Interviewer: The site on this Planctomycetota ATPase mixes acidic and basic side chains with hydrophobic ones, across helices and strands. How can an antibody Fv satisfy the charges while covering the nonpolar surface?

The target: MSYYVVADEDTVLGFRYAGVGGEVVEGSEQAREVFQRVCDSGKYDIVILTEVVANSIRDAVNRVRFEVQEPIVVEVPDASGPTPGRADLLKLIREAVGLRL

The starting Fv: VH: EVQLVESGGGLVKPGGSLKLSCAASGFYLMLYNMSWVRQTPEKRLEWVAMIDMVDDEEYYPDSVKGRFTISRDNAKNTLYLQMSSLRSEDTAMYYCARSNSPGYFTYWGQGTLVTVSS VL: DIQMTQSPASQSASLGESVTITCLASQTIDNSLAWYQQKPGKSPQLLIYAASTLRDGVPSRFSGSGSGTKFSFKISSLQAEDFVSYYCQQYDDLPYTFGGGTKLEIK

Folding the sequences together gives this model.
């Protein structure tokens, strides 16, 4: 199962240390371009967004979430607080995927 | 604040070597594609090297392939360009530039001048 | 290699006028085109990416359009600080390549 993170720098770094690749975005227009490209690539089963990023491109997220089957879009809390460990991040991903399925 | 500061430029004879450095601050260099872009005296811009954020894979145009080597030290947050077998056409201002997965350059340093002359 | 042909090489205009700069790609690059501004003695600065998307903080008088092989960059209501150089760049395929530049001069 392949994952990709589209988020702020601290979140991408945290996921990188957990073995999950990703791309840092700044602002809603870059977030939209990256999200669309990543989704259209067909390379990833799960795309992870922070809540701030997801809210900034809510129409695009909703289109993917409700109109296509892949990738699965998972929203995680913003990294303004303590950086979670790998186990905590994987737990959040599993819970979000389970809620969808 | 994102900053990129190049250094190591200077005057060098044809056939010589030079190593450029780019000190990055305000971001984690390992998370981005990093490139060197040069501007010739005729004001032409030419991309000359990239190290990608995925696997540190290196990319070069044919004009410098085999003569230039890009590298980075993530602990020092510093990008390098090792240049060898320098030619007069390598005379340029060398910029360090940051990009994400797409190859457009969101941040540039101020540049360091390389002059290759007898 | 993708050749970028930028025109004109130089352009004179007056304050408050509009100007358009064109880049032609030697093959389709979809929308993978960026525009840069370069002030004398400074490095290039990104204005537009994805052919038409303004970078945050770039004034709305700047715009970009086009897809495929033909792209346009327009400055409306020219201000004094706009009389500098502009470059396009494709990022569809390696090697990344730039147009030859356009120097905008006050008439």
């Amino acid at each position: 199962m392949s994952y990709y993170v589209v988020a702020d720098e601290d979140t991408v770094l945290g996921f990188r240390y957990a073995g999950v690749g990703g791309e840092v975005v700044e602002g809603s227009e870059q977030a939209r371009e990256v999200f669309q490209r990543v989704c259209d690539s067909g390379k990833y089963d799960i795309v992870i967004l922070t809540e701030v990023v997801a809210n900034s491109i809510r129409d695009a997220v909703n289109r993917v979430r409700f109109e296509v089957q892949e990738p699965i879009v998972v929203e995680v809390p913003d990294a303004s607080g303590p950086t979670p460990g790998r186990a905590d991040l994987l737990k959040l991903i599993r819970e979000a995927v389970g809620l969808r399925l | 604040e994102v900053q990129l500061v190049e250094s190591g430029g200077g005057l060098v004879k044809p056939g010589g070597s030079l190593k450029l450095s780019c000190a990055a601050s305000g971001f984690y260099l390992m998370l981005y594609n990093m490139s060197w872009v040069r501007q010739t005296p005729e004001k032409r811009l030419e991309w000359v090297a990239m190290i990608d954020m995925v696997d540190d894979e290196e990319y070069y145009p044919d004009s410098v392939k085999g003569r230039f080597t890009i590298s980075r030290d993530n602990a020092k947050n510093t990008l390098y360009l090792q240049m060898s077998s320098l030619r007069s056409e390598d005379t340029a201002m060398y910029y360090c530039a940051r990009s994400n997965s797409p190859g457009y350059f969101t941040y540039w340093g101020q540049g360091t001048l390389v002059t290759v002359s007898s | 290699d993708i050749q970028m042909t930028q025109s004109p090489a130089s352009q004179s205009a007056s304050l408050g006028e509009s100007v358009t700069i064109t880049c032609l790609a030697s093959q389709t690059i979809d929308n993978s085109l960026a525009w840069y501004q370069q002030k004398p003695g400074k490095s290039p600065q990104l204005l537009i990416y994805a052919a038409s998307t303004l970078r945050d903080g770039v004034p709305s008088r700047f715009s970009g359009s086009g897809s495929g092989t033909k792209f346009s960059f327009k400055i409306s209501s020219l201000q004094a600080e706009d009389f500098v150089s502009y470059y396009c760049q494709q990022y569809d395929d390696l090697p990344y390549t730039f147009g030859g530049g356009t120097k905008l001069e006050i008439k």

Designer: Structures and outcomes here are computed, not measured, with binding changes reflecting how a structure predictor rates each interface. H: and L: mark the heavy and light chains, each numbered sequentially; unprefixed residues are the target's.

Interviewer: In CDR-H1, H:Y28 and H:L31 both lie against E9 and L13, with H:L31 also reaching R16 and V24. In CDR-H3, H:Y104 hydrogen-bonds to E33. Is H:Y28F with H:L31H and H:Y104I better, worse or equivalent?

Designer: Far worse, by prediction, with no reliable binding pose. Polar histidine may suit leucine's partly hydrophobic surroundings poorly, and isoleucine cannot replace the tyrosine's hydrogen bond.

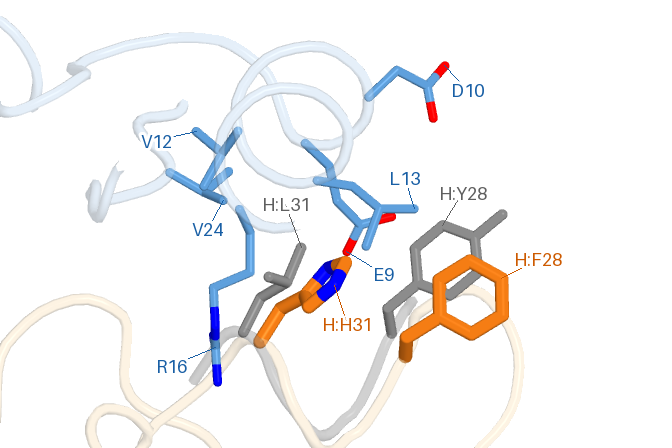
H:L31H and H:Y28F overlaid on the earlier pose near E9, L13 and V24, with old side chains gray, new ones orange and target residues blue. Dashes in these pictures mark polar contacts in a single prediction; a bond that most other predictions lack is treated as absent in the text.

Interviewer: Next come H:M53F, H:V54E and H:N100R. In CDR-H2, H:M53 rests on E23 and bonds through its backbone to R16, which H:V54 grazes. In CDR-H3, H:N100 touches E23 and bonds to V24's backbone. Does this mutant bind about as well as the start?

Designer: No, it is predicted to bind better and becomes the working design. H:F53 keeps methionine's contacts, H:E54 hydrogen-bonds to Y4, and H:R100 bonds to Q30 and forms a salt bridge with E33. Together these plausibly outweigh nearby like charges and the hydrogen bonds lost by H:Y32 and H:S101.

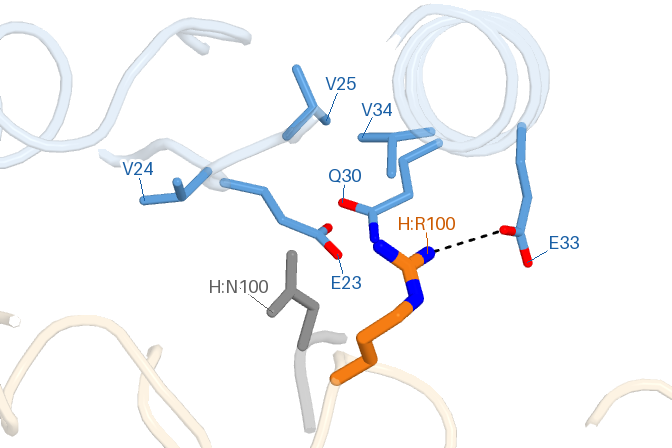
H:N100R near E23, Q30 and E33.

Interviewer: H:M30 leans on R16, while H:L31 nestles among E9, V12, L13, R16 and V24. Do H:M30F and H:L31I gain or lose affinity?

Designer: Predicted affinity drops sharply, and the model cannot place the Fv confidently. Both remain hydrophobic, so shape may be the problem: a rigid ring, and a branch nearer the backbone.

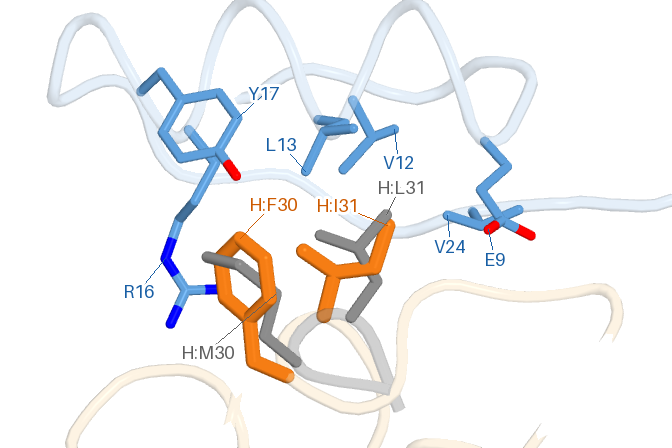
H:L31I and H:M30F near L13, R16 and Y17.

Interviewer: Do H:Y28L, H:L31F and H:S101Y damage the interface? The first two positions cover E9 and L13; H:S101 only brushes E23 and R37.

Designer: Yes, predicted binding suffers badly, and no dependable pose emerges. The new rings may crowd the site, though no single mutation can be blamed.

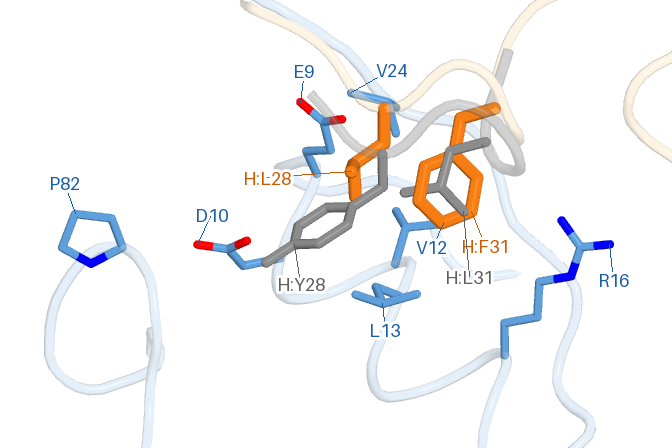
H:L31F and H:Y28L near E9, L13 and V24.

Interviewer: H:F27 skims E9, H:S101 skims E23 and R37, and L:T53 in CDR-L2 skims E29. True or false: H:F27T, H:S101R and L:T53R boost affinity.

Designer: True, predicted affinity rises, making this the working design. H:T27 hydrogen-bonds to E9, L:R53 forms a salt bridge with E29, and H:R101 makes a backbone bond to R37 despite their like charges. H:Y32 regains its bond to E9 as H:Y28 loses one. Turning glancing contacts into polar bonds probably helps.

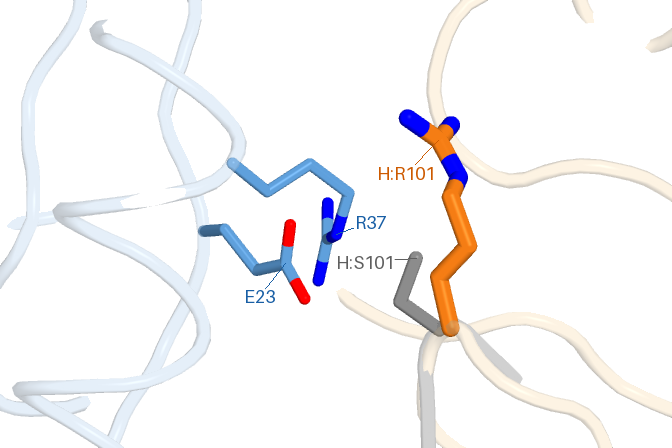
H:S101R near E23 and R37.

Interviewer: Evaluate H:Y32E, H:R100W and L:R53K. H:Y32 bonds to E9 and touches V24; H:R100 now pairs with E23, and L:R53 with E29.

Designer: A far worse binder in the model, with no trustworthy pose. The mutant puts an acid where E9 had a hydrogen-bond partner and removes the positive charge facing E23, both likely costs.

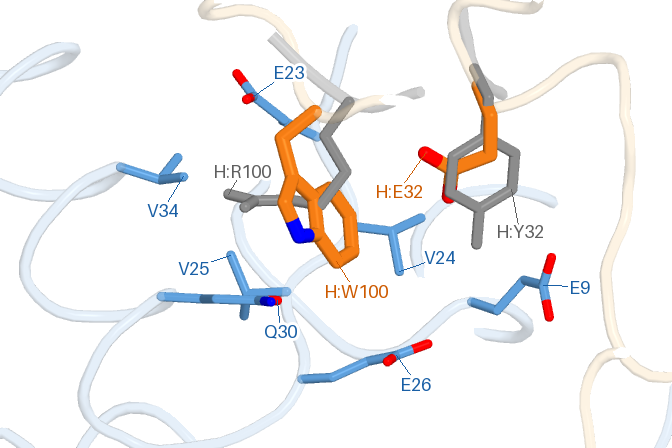
H:R100W and H:Y32E near E9, E23 and Q30.

Interviewer: H:R98 hardly reaches E9, whereas H:L31 sits against the helix and V24. My claim is that H:L31I with H:R98M matches the working design.

Designer: False; predicted binding is much weaker. H:I31 touches the same residues, H:M98 makes no lasting contact, L:Y49 loses a bond to E29, and H:E54 gains one to Y44. Those shifts hardly explain so large a drop.

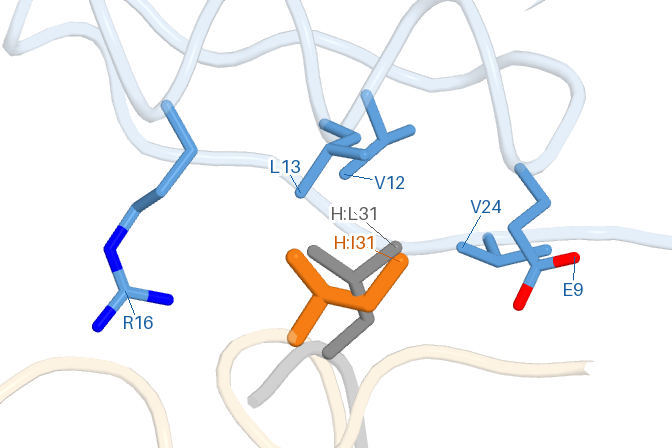
H:L31I among E9, V12, L13, R16 and V24.

Interviewer: What about H:L31Y, H:Y32E and L:Y49F, a gain or a loss? H:L31 packs against L13 and V24, H:Y32 bonds to E9, and the framework's L:Y49 bonds to E29.

Designer: A large predicted loss, leaving the pose uncertain. Two hydroxyls that served glutamates disappear, and tyrosine may be too bulky at H:31.

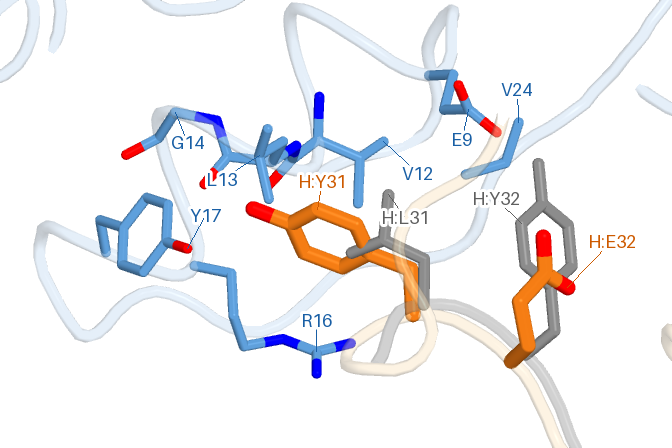
H:L31Y and H:Y32E overlaid on the earlier pose near E9, L13 and V24.

Interviewer: H:Y28 and H:L31 cover E9 and L13, and H:M30 now lies along L13, R16 and Y17. Do H:Y28L, H:M30V and H:L31D harm the interface?

Designer: Yes, severely by prediction; the Fv finds no convincing placement. Aspartate would bring negative charge beside both E9 and hydrophobic residues, probably a poor match.

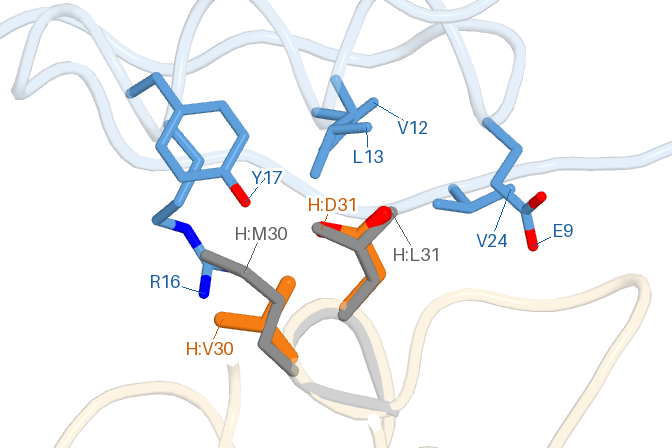
H:L31D and H:M30V overlaid on the earlier pose near E9, L13 and R16.

Interviewer: True or false: H:G26K, H:Y28K and H:F53Y raise affinity. H:G26 grazes E9, H:Y28 covers E9 and L13, and H:F53 contacts E23 and R16.

Designer: False, predicted affinity falls steeply. Neither lysine forms a salt bridge with E9, although H:K28 makes a backbone bond to it. H:Y53 adds bonds to Y4 and G22's backbone but stops packing on E23. The lost packing may matter more than the added bonds.

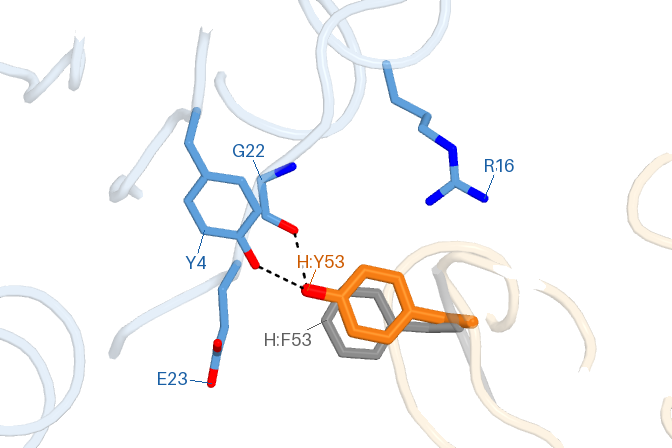
H:F53Y near Y4, R16, G22 and E23.

Interviewer: How do H:Y28I, H:R98K and H:R100N compare? H:Y28 rests on E9 and L13, H:R98 brushes E9, and H:R100 meets E23 and Q30.

Designer: Worse, in the prediction. H:I28 keeps the packing and H:K98 has no steady partner. H:N100 bonds to V24's backbone but gives up the E23 salt bridge, a plausible cost. H:L31 also slips off R16, and L:R53 stops packing against E29.

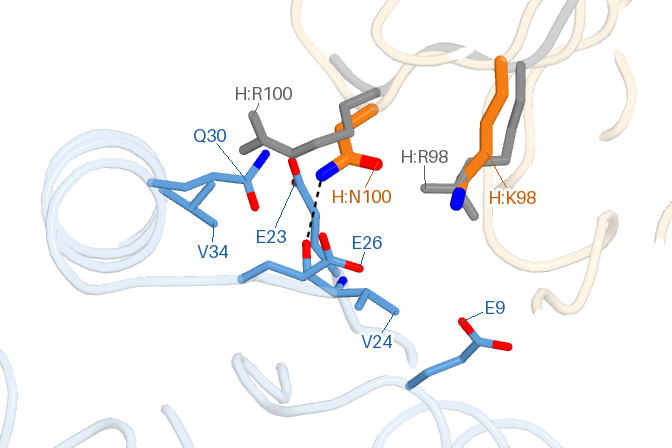
H:R100N and H:R98K near E9, E23, V24 and Q30.

Interviewer: H:L31 packs against the helix, H:E54 bonds to Y4, and H:R100 pairs with E23. Is H:L31T with H:E54P and H:R100L about equal to the working design?

Designer: No, it is expected to bind far worse, and its pose is unresolved. Proline and leucine cannot supply those polar contacts, and threonine offers less hydrophobic surface.

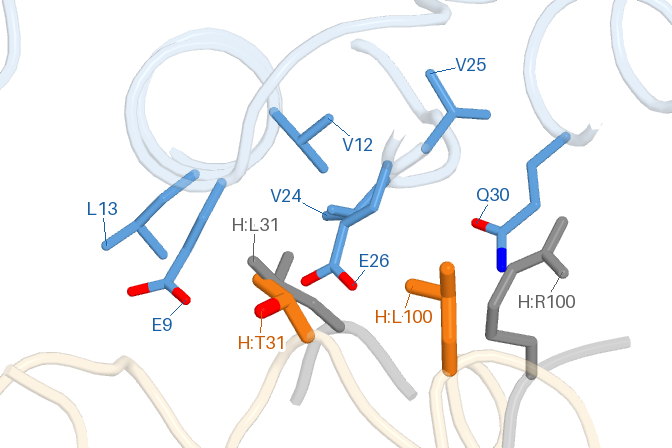
H:R100L and H:L31T near L13, V24 and Q30.

Interviewer: H:Y32 contacts E9 and V24; H:F53 contacts E23 and R16. Is affinity gained or lost with H:Y32L and H:F53L?

Designer: Lost, and heavily, in a prediction that settles on no clear pose. Leucine lacks the hydroxyl for E9 and may not reproduce either ring's packing.

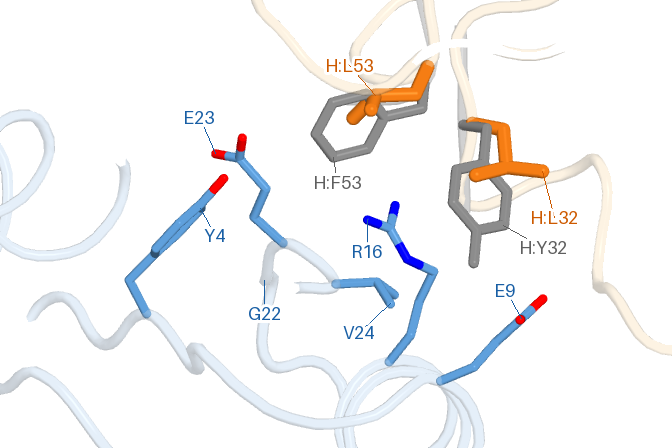
H:F53L and H:Y32L near E9, R16, E23 and V24.

Interviewer: Would H:Y28L, H:L31S and H:F53L damage the interface? The first two positions share E9 and L13, and the third rests on E23.

Designer: Yes, modelled binding suffers greatly, without a credible pose. All three side chains shrink, which may leave gaps.

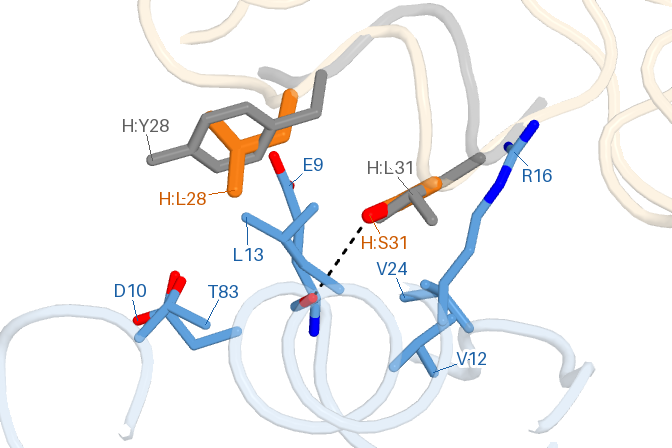
H:L31S and H:Y28L near E9, L13 and V24.

Interviewer: H:G26 and H:R98 are at the edge of E9's reach, and L:Y49 bonds to E29. True or false: H:G26P, H:R98Y and L:Y49Q improve affinity.

Designer: False; computed affinity is far lower. None of the new residues holds a target contact, though H:Y28 regains its backbone bond to E9. Losing the E29 bond may contribute, as may altered loop shapes.

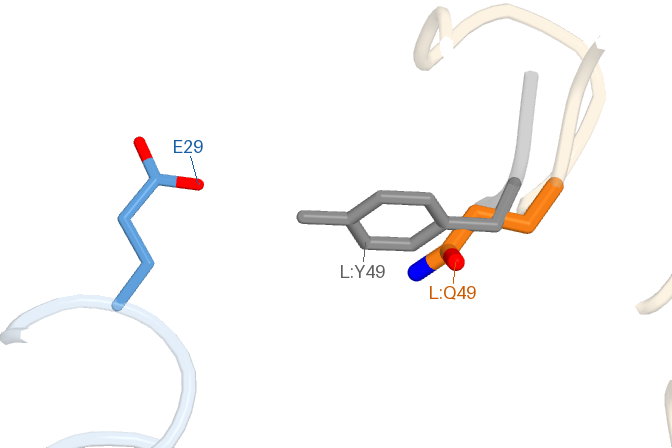
L:Y49Q near E29.

Interviewer: Evaluate H:L31I, H:Y32F and H:F53M. H:L31 packs around L13, H:Y32 bonds to E9, and H:F53 meets E23 and R16.

Designer: Much worse, as predicted, although all three keep their packing partners. H:F32 cannot bond to E9 and L:Y49 loses its bond to E29, while H:Y28 gains a backbone bond and H:R100 a bridge to E33. Contacts explain this only partly; isoleucine may fit less well than its partners suggest.

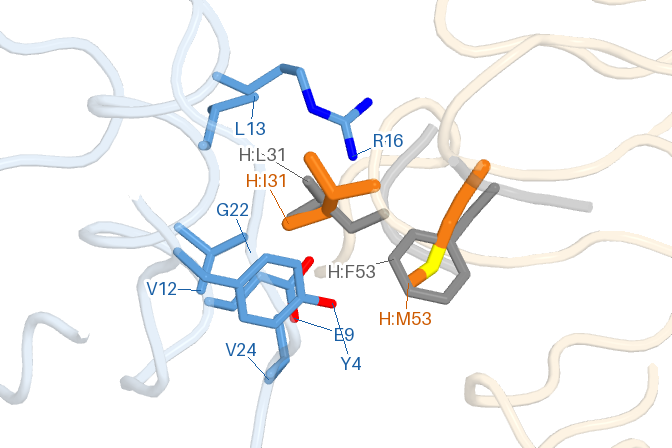
H:L31I and H:F53M near L13, R16 and V24.

Interviewer: H:M30 lies along L13, R16 and Y17, with a backbone bond to R16; H:P102 has no stable contact. Claim: H:M30E with H:P102S binds about like the working design.

Designer: False, it is predicted to bind better and is carried forward. H:E30 gives up Y17 but keeps the other contacts and adds a salt bridge with R16, the likeliest benefit. H:S102 stays clear, though it could affect the loop. H:R101 gains a bond to Y4, while H:L31 and H:E54 lose some packing.

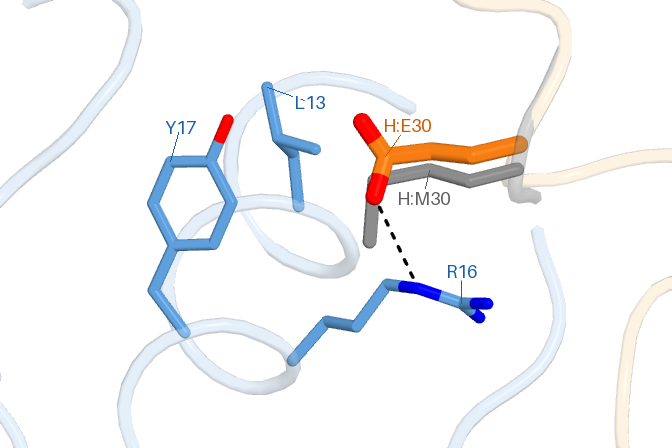
H:M30E near L13, R16 and Y17.

Interviewer: Which design is best overall?

Designer: That one, with a confidently modelled interface and far better predicted binding than the start. It carries H:F27T, H:M30E, H:M53F, H:V54E, H:N100R, H:S101R, H:P102S and L:T53R.

Its sequence: VH: EVQLVESGGGLVKPGGSLKLSCAASGTYLELYNMSWVRQTPEKRLEWVAMIDFEDDEEYYPDSVKGRFTISRDNAKNTLYLQMSSLRSEDTAMYYCARSRRSGYFTYWGQGTLVTVSS VL: DIQMTQSPASQSASLGESVTITCLASQTIDNSLAWYQQKPGKSPQLLIYAASRLRDGVPSRFSGSGSGTKFSFKISSLQAEDFVSYYCQQYDDLPYTFGGGTKLEIK

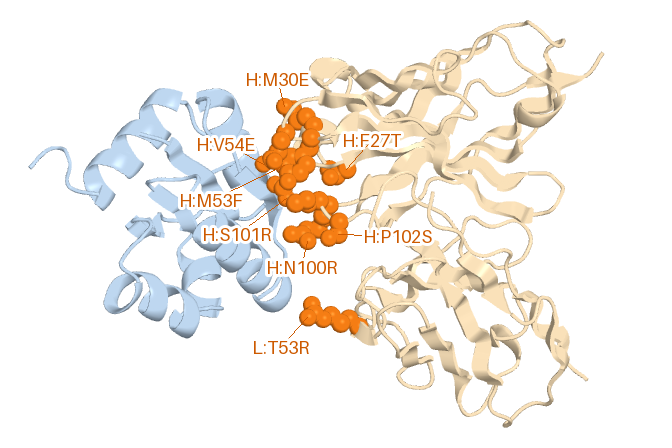
The whole final complex, target pale blue and binder pale orange, with side chains that differ from the start as orange spheres.

Interviewer: What does this target want from a binder?

Designer: The predictions favor close packing over E9, L13 and V24, from tyrosine at H:28, leucine at H:31 and tyrosine at H:32, with phenylalanine at H:53 against E23. Around that, they favor matched charges: glutamate at H:30 for R16, arginines at H:100 and H:101 for E23, and arginine at L:53 for E29 and E33. Hydroxyls at H:27, H:32 and L:49 serve E9 and E29, and glutamate at H:54 serves Y4.

Mutations always come in groups, so individual roles remain inferences. Still, the predictions argue against replacing H:L31, even with isoleucine, removing the hydroxyls at H:32 and L:49, putting acids beside E9, or giving up H:R98 or H:R100.